# Redesigning a nanobody against a DUF1040 protein

The target was a DUF1040 family protein from Undibacterium nitidum, or possibly one domain of it: MRPLERIDEISDLIKEIWNENPDMRYMQLLYTLQSSVSQKNMDVGKVEERVDKTYSRIGFDLFNIEDKEFKIFLENYLFEQRERNA

The starting nanobody, numbered sequentially rather than by an antibody scheme, was: QVQLVESGGGLVQAGGSLTLSCVASGRTSIITIMGWFRQAPGKEREFVAAINVDSGITNYADSVKGRFTISRDDAKNTVYLQMNSLKPEETAVYYCAALATDEKDGSYDFNIYWGQGTQVTVSS

The predicted pose of the binder on its target:
Amino acid sequence: MRPLERIDEISDLIKEIWNENPDMRYMQLLYTLQSSVSQKNMDVGKVEERVDKTYSRIGFDLFNIEDKEFKIFLENYLFEQRERNA
Amino acid sequence: QVQLVESGGGLVQAGGSLTLSCVASGRTSIITIMGWFRQAPGKEREFVAAINVDSGITNYADSVKGRFTISRDDAKNTVYLQMNSLKPEETAVYYCAALATDEKDGSYDFNIYWGQGTQVTVSS
Repeated sequence: MRPLERIDEISDLIKEIWNENPDMRYMQLLYTLQSSVSQKNMDVGKVEERVDKTYSRIGFDLFNIEDKEFKIFLENYLFEQRERNA
Repeated sequence: QVQLVESGGGLVQAGGSLTLSCVASGRTSIITIMGWFRQAPGKEREFVAAINVDSGITNYADSVKGRFTISRDDAKNTVYLQMNSLKPEETAVYYCAALATDEKDGSYDFNIYWGQGTQVTVSS
């Protein structure tokens, strides 16, 4: 069974990241984090859906990312941007 | 709770190399990331490099990739920043920083601790 404490760890990391950009809507925050984790890991999960010849949607299939890996990403994300808001 | 002391700054010619060190003391068991930021005169402090203390995974700013290397000596609670091929625009005060995770009553607090900074000057 995966460690139960990861639930609070990941949730509190997301909360802390959101507090750094509190005017961002939660679904914007989630999309931003998905985009960032994908970009930092060679576009893992990145999916382009072409709607027509002038428009595409970018999404991220991150279903298989392990919680340990995502937690490390969140920690780095928080660390790297805290100074920008000071 | 956590104290950080940098060393290794100084004057170096363009194209030269320097190694910065940062020693952590106090409640070092709660540190999850150690790394470096820098601040040039008249500019905002910017991220340089980080290392996750458990996994060893490193991250670098794009401007230093391939030239700077961060490493850690777990036994000494020390991180190093090896800076090669230095450019004059990298003149700045370099700050060691640590992200600490503190658990209290099922809640997690995340605090960043800063060193005093060490001056790096790259002459042309």

The site was largely helical, with hydrophobic Leu13, Ile72, Leu78 and Phe79 set among many acidic residues. Side chains from the binder's framework and all three CDR loops surrounded target Phe79, while CDR3 also reached the stretch from Asp8 to Glu16.

All structures and binding outcomes here were computed, not measured. Each trial modified the reference, the best design so far, and its swaps were kept only if the variant outperformed it.

## Trial 1

Y108F/N111F changed CDR3, where Tyr108 lay against target Asp8, Glu9 and Asp12, with a backbone hydrogen bond to the last, and Asn111 grazed target Arg82. Predicted binding was weaker. No reliable pose emerged, though tyrosine's hydroxyl may have suited those acidic surroundings better than a bare ring.

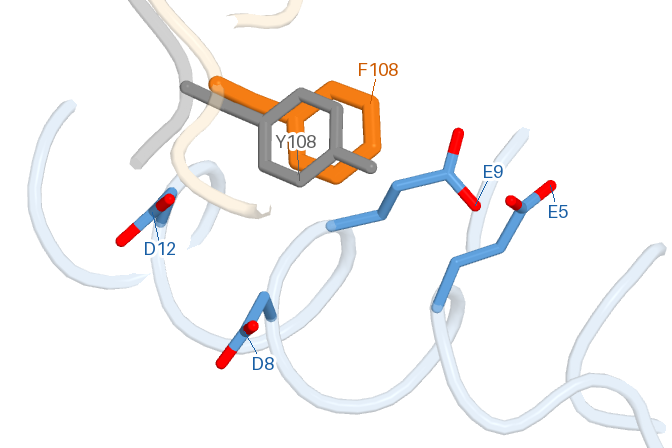
Y108F is shown with the old side chain gray, the new one orange, and target Asp8, Glu9 and Asp12 blue. In every panel, a dashed line is a polar contact in that particular model; the text follows the consensus of the predictions, so the two can differ.

## Trial 2

A98F/L99M/S107Y/F110R also altered CDR3. Phe110 nestled against target Asp12, Leu13, Glu16 and Leu78, and Leu99 against Glu75 and Phe79; Ala98 and Ser107 brushed target Phe79 and Asp12, respectively. The variant underperformed in silico. Its placement was uncertain, but arginine's charge may have been unwelcome beside the leucines, despite the nearby acids.

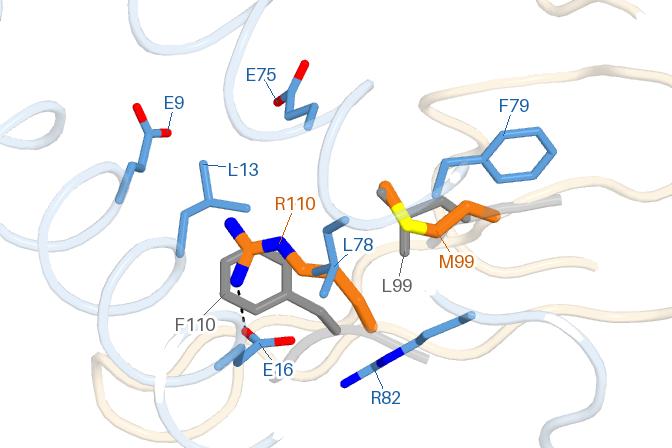
F110R/L99M is shown with target Leu13, Glu16, Leu78 and Phe79.

## Trial 3

A97D/Y108T replaced Ala97, which touched target Phe79, and the tyrosine beside target Asp12. The modelled interface deteriorated. New contacts could not be assigned; burying a carboxylate and removing a broad ring were both plausible costs.

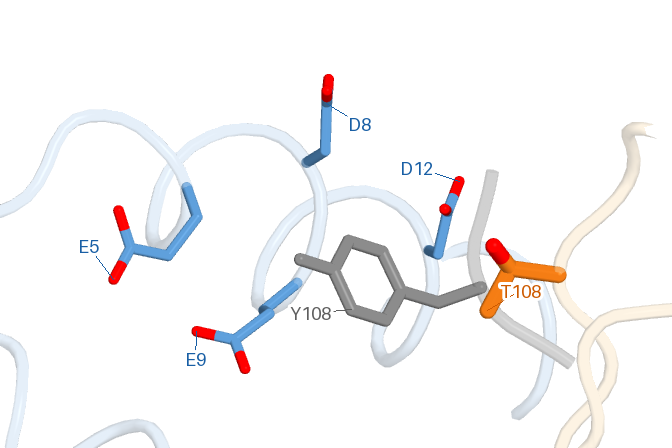
Y108T is overlaid on the reference pose beside target Asp8, Glu9 and Asp12.

## Trial 4

S107N/F110I exchanged the serine skimming target Asp12 and the ring against target Leu13 and Leu78. Binding was predicted to weaken. The geometry remained unsettled, but branched isoleucine, although hydrophobic, may have been a poor substitute for a flat ring.

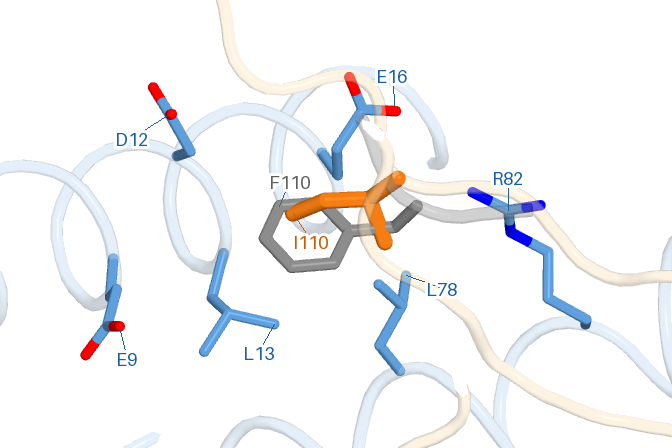
F110I appears with target Leu13, Glu16 and Leu78.

## Trial 5

N59P/A97G/L99Q altered CDR2's Asn59, hydrogen-bonded to target Glu80, and two CDR3 neighbours of target Phe79. This design underperformed in silico and had no dependable pose. Each swap could have contributed, since proline cannot donate a hydrogen bond and the others reduced nonpolar surface.

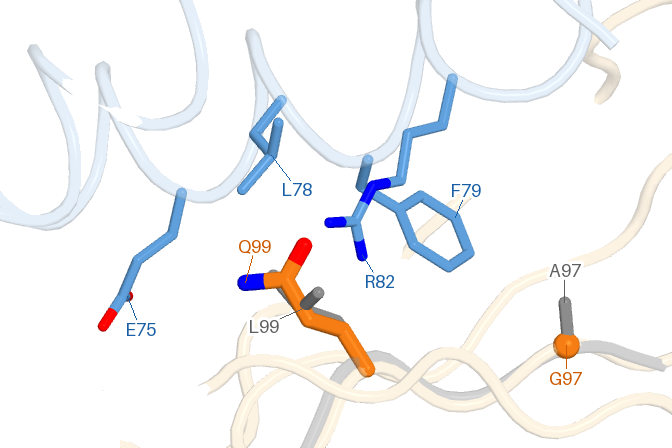
L99Q/A97G is superimposed on the reference pose near target Glu75 and Phe79.

## Trial 6

N59H/F110V changed the binder's partners for target Glu80 and for Leu13 and Leu78. Predicted binding fell, leaving the starting design as the reference. No trustworthy contacts emerged, though valine was perhaps too small to span the leucines.

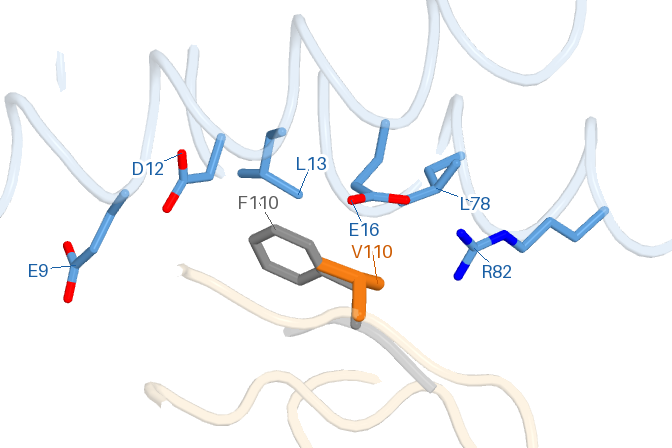
F110V is drawn with target Leu13, Glu16 and Leu78.

## Trial 7

T32R/I33V modified CDR1, where Thr32 scarcely reached target Glu75 and Ile33 rested on Glu75, Asn76 and Phe79. The modelled interface improved, making this the reference.

Arg32 formed a salt bridge with target Glu75, while Val33 kept its predecessor's contacts except Asn76. Binder Asn52 gained a hydrogen bond to target Asn76, and binder Phe47 a backbone one to target Glu83. Ser55 displaced Ile57 as a partner of target Ile72. Charge pairing may have helped, but neither swap was tested alone.

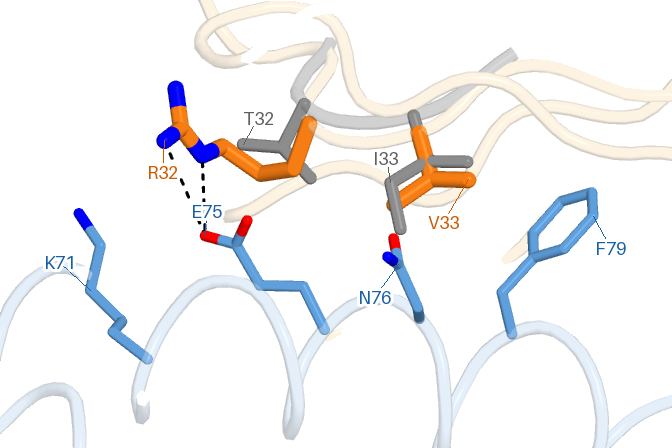
I33V/T32R appears with target Glu75, Asn76 and Phe79.

## Trial 8

L99F/Y108F replaced Leu99, now touching target Glu75, Leu78 and Phe79, and the tyrosine along the acidic helix. Predicted binding was much weaker, with no reliable pose. Crowding at position 99 may have compounded the loss of the hydroxyl.

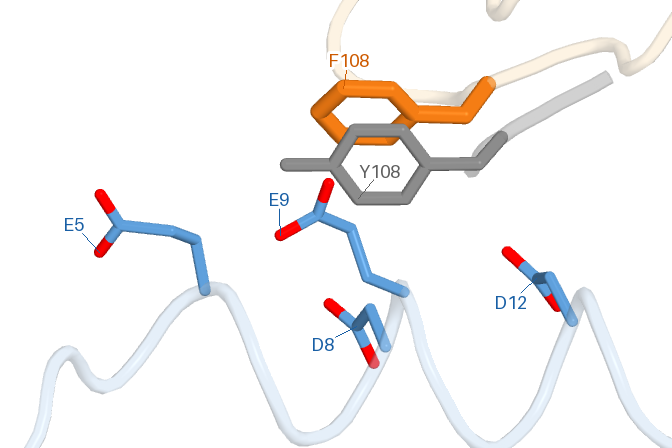
Y108F is overlaid on the reference pose near target Asp8, Glu9 and Asp12.

## Trial 9

I57V/I112M swapped CDR2's Ile57, lightly touching target Ile72 and Asn76, and CDR3's Ile112, seated against target Phe79 and Arg82. The variant outperformed in silico and became the reference.

Val57 settled onto target Ile72 and Met112 retained both partners, although binder Trp114 lost contact with target Ala86. A shorter side chain and a more flexible one may have eased the fit.

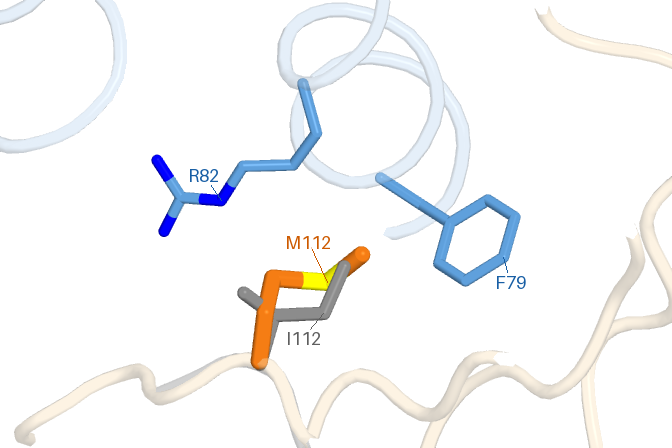
I112M is shown with target Phe79 and Arg82.

## Trial 10

G35E/S55I/S107G/Y108L changed Gly35, marginally contacting target Phe79; Ser55, on target Ile72; and Ser107 and Tyr108, beside target Asp12. The modelled interface deteriorated sharply. The binder could not be placed confidently; an acid near Phe79 and the missing tyrosine ring were possible causes.

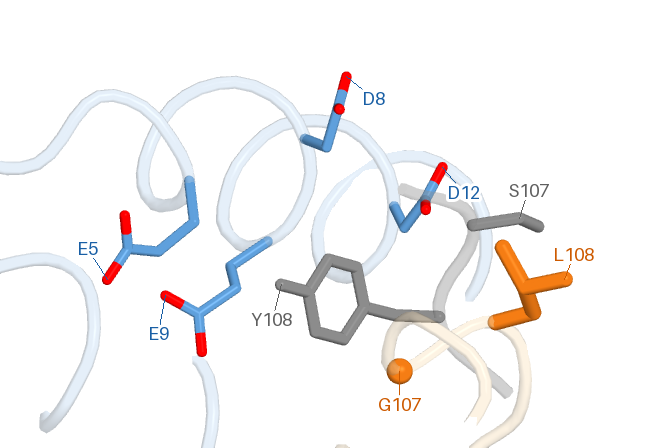
Y108L/S107G is laid onto the reference pose beside target Asp8, Glu9 and Asp12.

## Trial 11

R32N/F110M replaced Arg32, then simply resting against target Glu75, and Phe110, against target Asp12, Leu13, Glu16 and Leu78. Predicted binding dropped steeply.

Asn32 still touched Glu75, and Met110 kept all but Asp12, while binder Asp109 approached the like-charged target Glu16. Repulsion and the loss of a positive charge and a ring may have mattered, but the modest contact changes did not explain so large a drop.

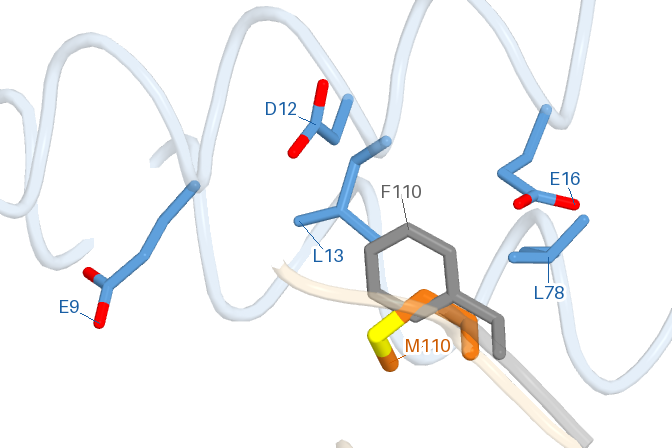
F110M appears with target Asp12, Leu13, Glu16 and Leu78.

## Trial 12

N52S/A97R/L99K/S107G altered CDR2's Asn52, hydrogen-bonded to target Glu75 and Asn76, along with two neighbours of target Phe79 and the peripheral Ser107. The design underperformed badly in silico. Its pose was unresolved, but the result suggested that even this acidic target disfavored positive charges around Phe79.

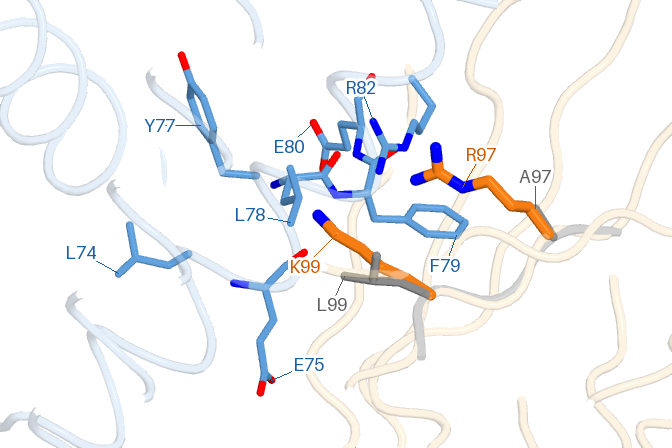
L99K/A97R is superimposed on the reference pose near target Glu75, Leu78 and Phe79.

## Trial 13

A50K/G106L/Y108H/F110E replaced Ala50 on target Phe79, Gly106 at the fringe of target Asp8 and Asp12, and both CDR3 rings along that helix. Computed binding was far weaker, and no credible pose emerged. Lysine probably intruded on nonpolar packing, while glutamate may have been repelled by target Asp12 and Glu16.

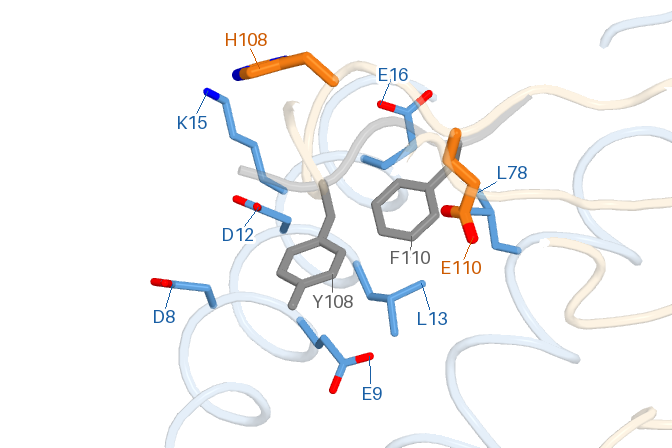
F110E/Y108H is overlaid on the reference pose beside target Asp12, Leu13 and Glu16.

## Trial 14

S55F/S107H/F110Y changed the serines near target Ile72 and Asp12, and the ring against target Leu13 and Leu78. Predicted binding was stronger, and the swaps entered the reference.

Phe55 touched target Lys68 and Ile72, while His107 only grazed Asp12. Tyr110 lost target Asp12, kept Leu13, Glu16 and Leu78, and restored a backbone hydrogen bond to Arg82 present in the starting design. Binder Asp54 also met target Ile72. These gains apparently outweighed binder Asp54 and Asp109 approaching target Glu75 and Glu16, respectively.

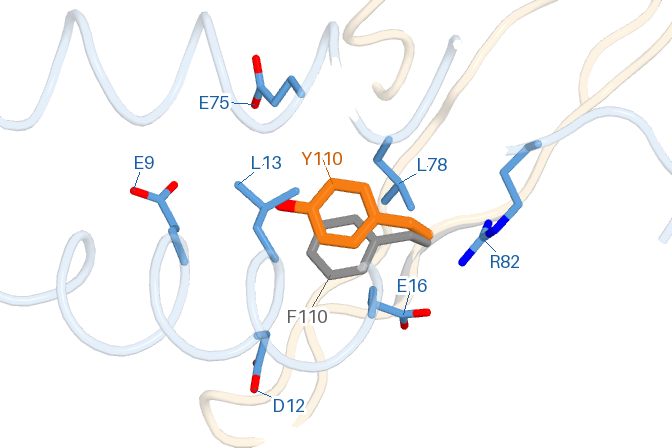
F110Y is drawn with target Leu13, Glu16, Leu78 and Arg82.

## Trial 15

F55G/T101V/D105G/D109R removed the ring on target Lys68 and Ile72, changed two CDR3 residues lacking steady contacts, and reversed the charge beside target Glu16. The modelled interface improved, and this design became the reference.

Gly55, Val101 and Gly105 made no persistent contacts, and Arg109 merely brushed Glu16. Binder Asp54 no longer sat close to target Glu75. Relief of repulsion was thus a plausible explanation, and the ring at 55 appeared dispensable.

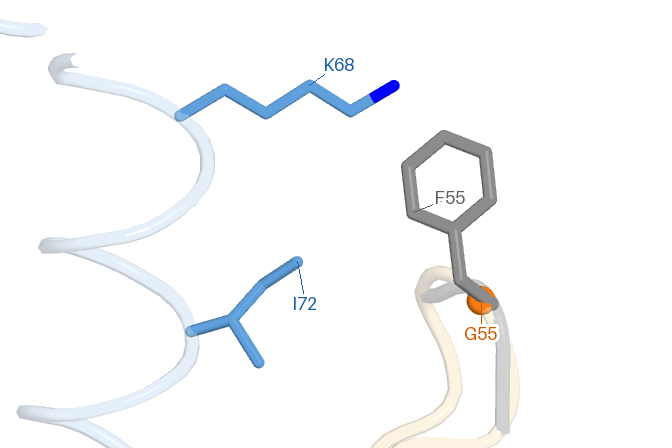
F55G is shown with target Lys68 and Ile72.

## Trial 16

V33Y/M34F/H107Y/R109Y replaced Val33, against target Glu75 and Phe79, and three residues in slight contact with target Phe79, Asp12 and Glu16, respectively. The variant greatly underperformed in silico. Without a dependable pose, crowding of Phe79 by the larger CDR1 side chains remained a conjecture.

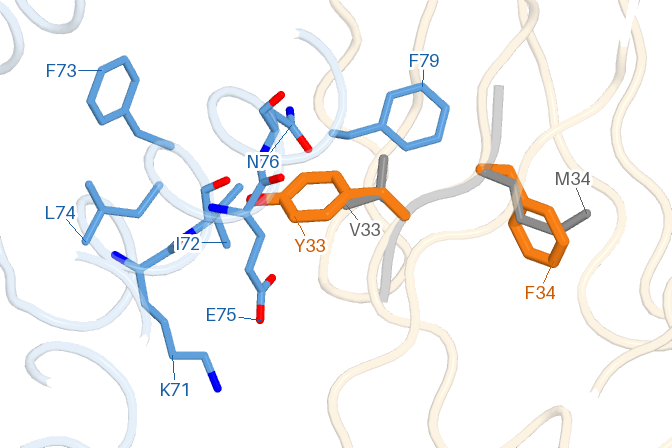
V33Y/M34F is laid onto the reference pose near target Glu75, Asn76 and Phe79.

## Trial 17

R32H/L99Y exchanged Arg32, salt-bridged to target Glu75 though near Lys71, and Leu99, against target Glu75, Leu78 and Phe79. The modelled interface deteriorated severely.

His32 hydrogen-bonded to target Glu75, and Tyr99 to target Glu16 and Arg82, while binder Asp54 gained a salt bridge with target Lys68. Binder Tyr110 acquired a hydrogen bond to Glu75 but lost its Leu78 packing and backbone bond to Arg82. The new polar contacts seemingly could not repay that disruption and the loss of arginine's salt bridge.

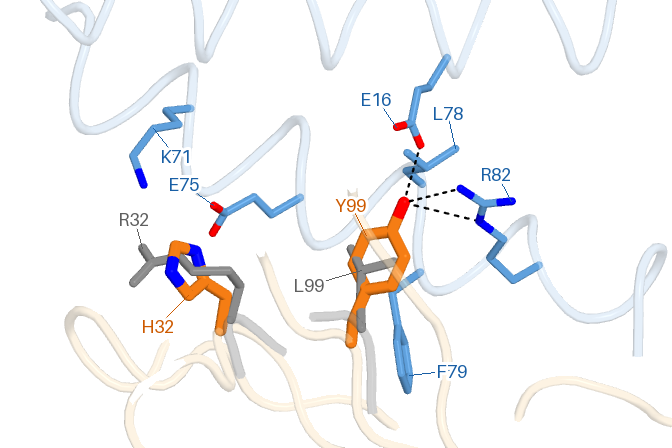
L99Y/R32H appears with target Glu16, Glu75, Phe79 and Arg82.

## What the predictions favor

The best design came from trial 15: QVQLVESGGGLVQAGGSLTLSCVASGRTSIIRVMGWFRQAPGKEREFVAAINVDGGVTNYADSVKGRFTISRDDAKNTVYLQMNSLKPEETAVYYCAALAVDEKGGHYRYNMYWGQGTQVTVSS

It carried T32R/I33V/S55G/I57V/T101V/D105G/S107H/D109R/F110Y/I112M, with a confidently modelled interface and far stronger predicted binding than the start.

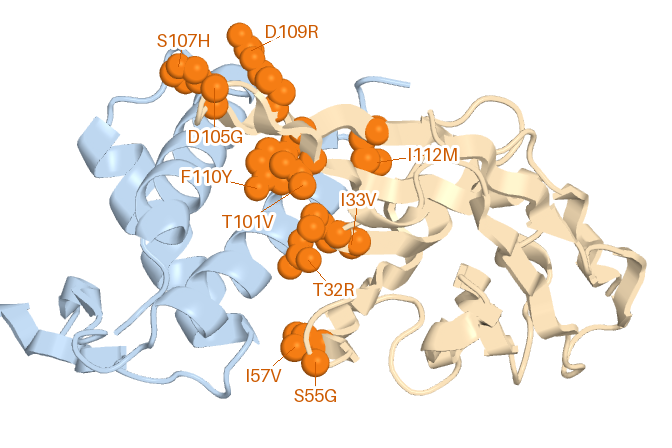
The final complex shows the target pale blue, the binder pale orange and the changed side chains as orange spheres.

Because swaps always came in groups, preferences at single positions remained inferences. The predictions favored a nonpolar enclosure for target Phe79, built from the binder's small Ala50 and Ala97, aliphatic Val33 and Leu99, flexible Met112, and aromatic Phe37 and Phe47. Along the acidic helix, they favored tyrosine at binder position 108 and tyrosine or phenylalanine at 110. Binder Arg32, Asn52 and Asn59 supplied polar partners for target Glu75, Asn76 and Glu80.

The predictions disfavored charges or extra rings within the Phe79 enclosure, replacement of Tyr108, loss of the ring at 110, and acidic side chains facing target Glu16 or Glu75.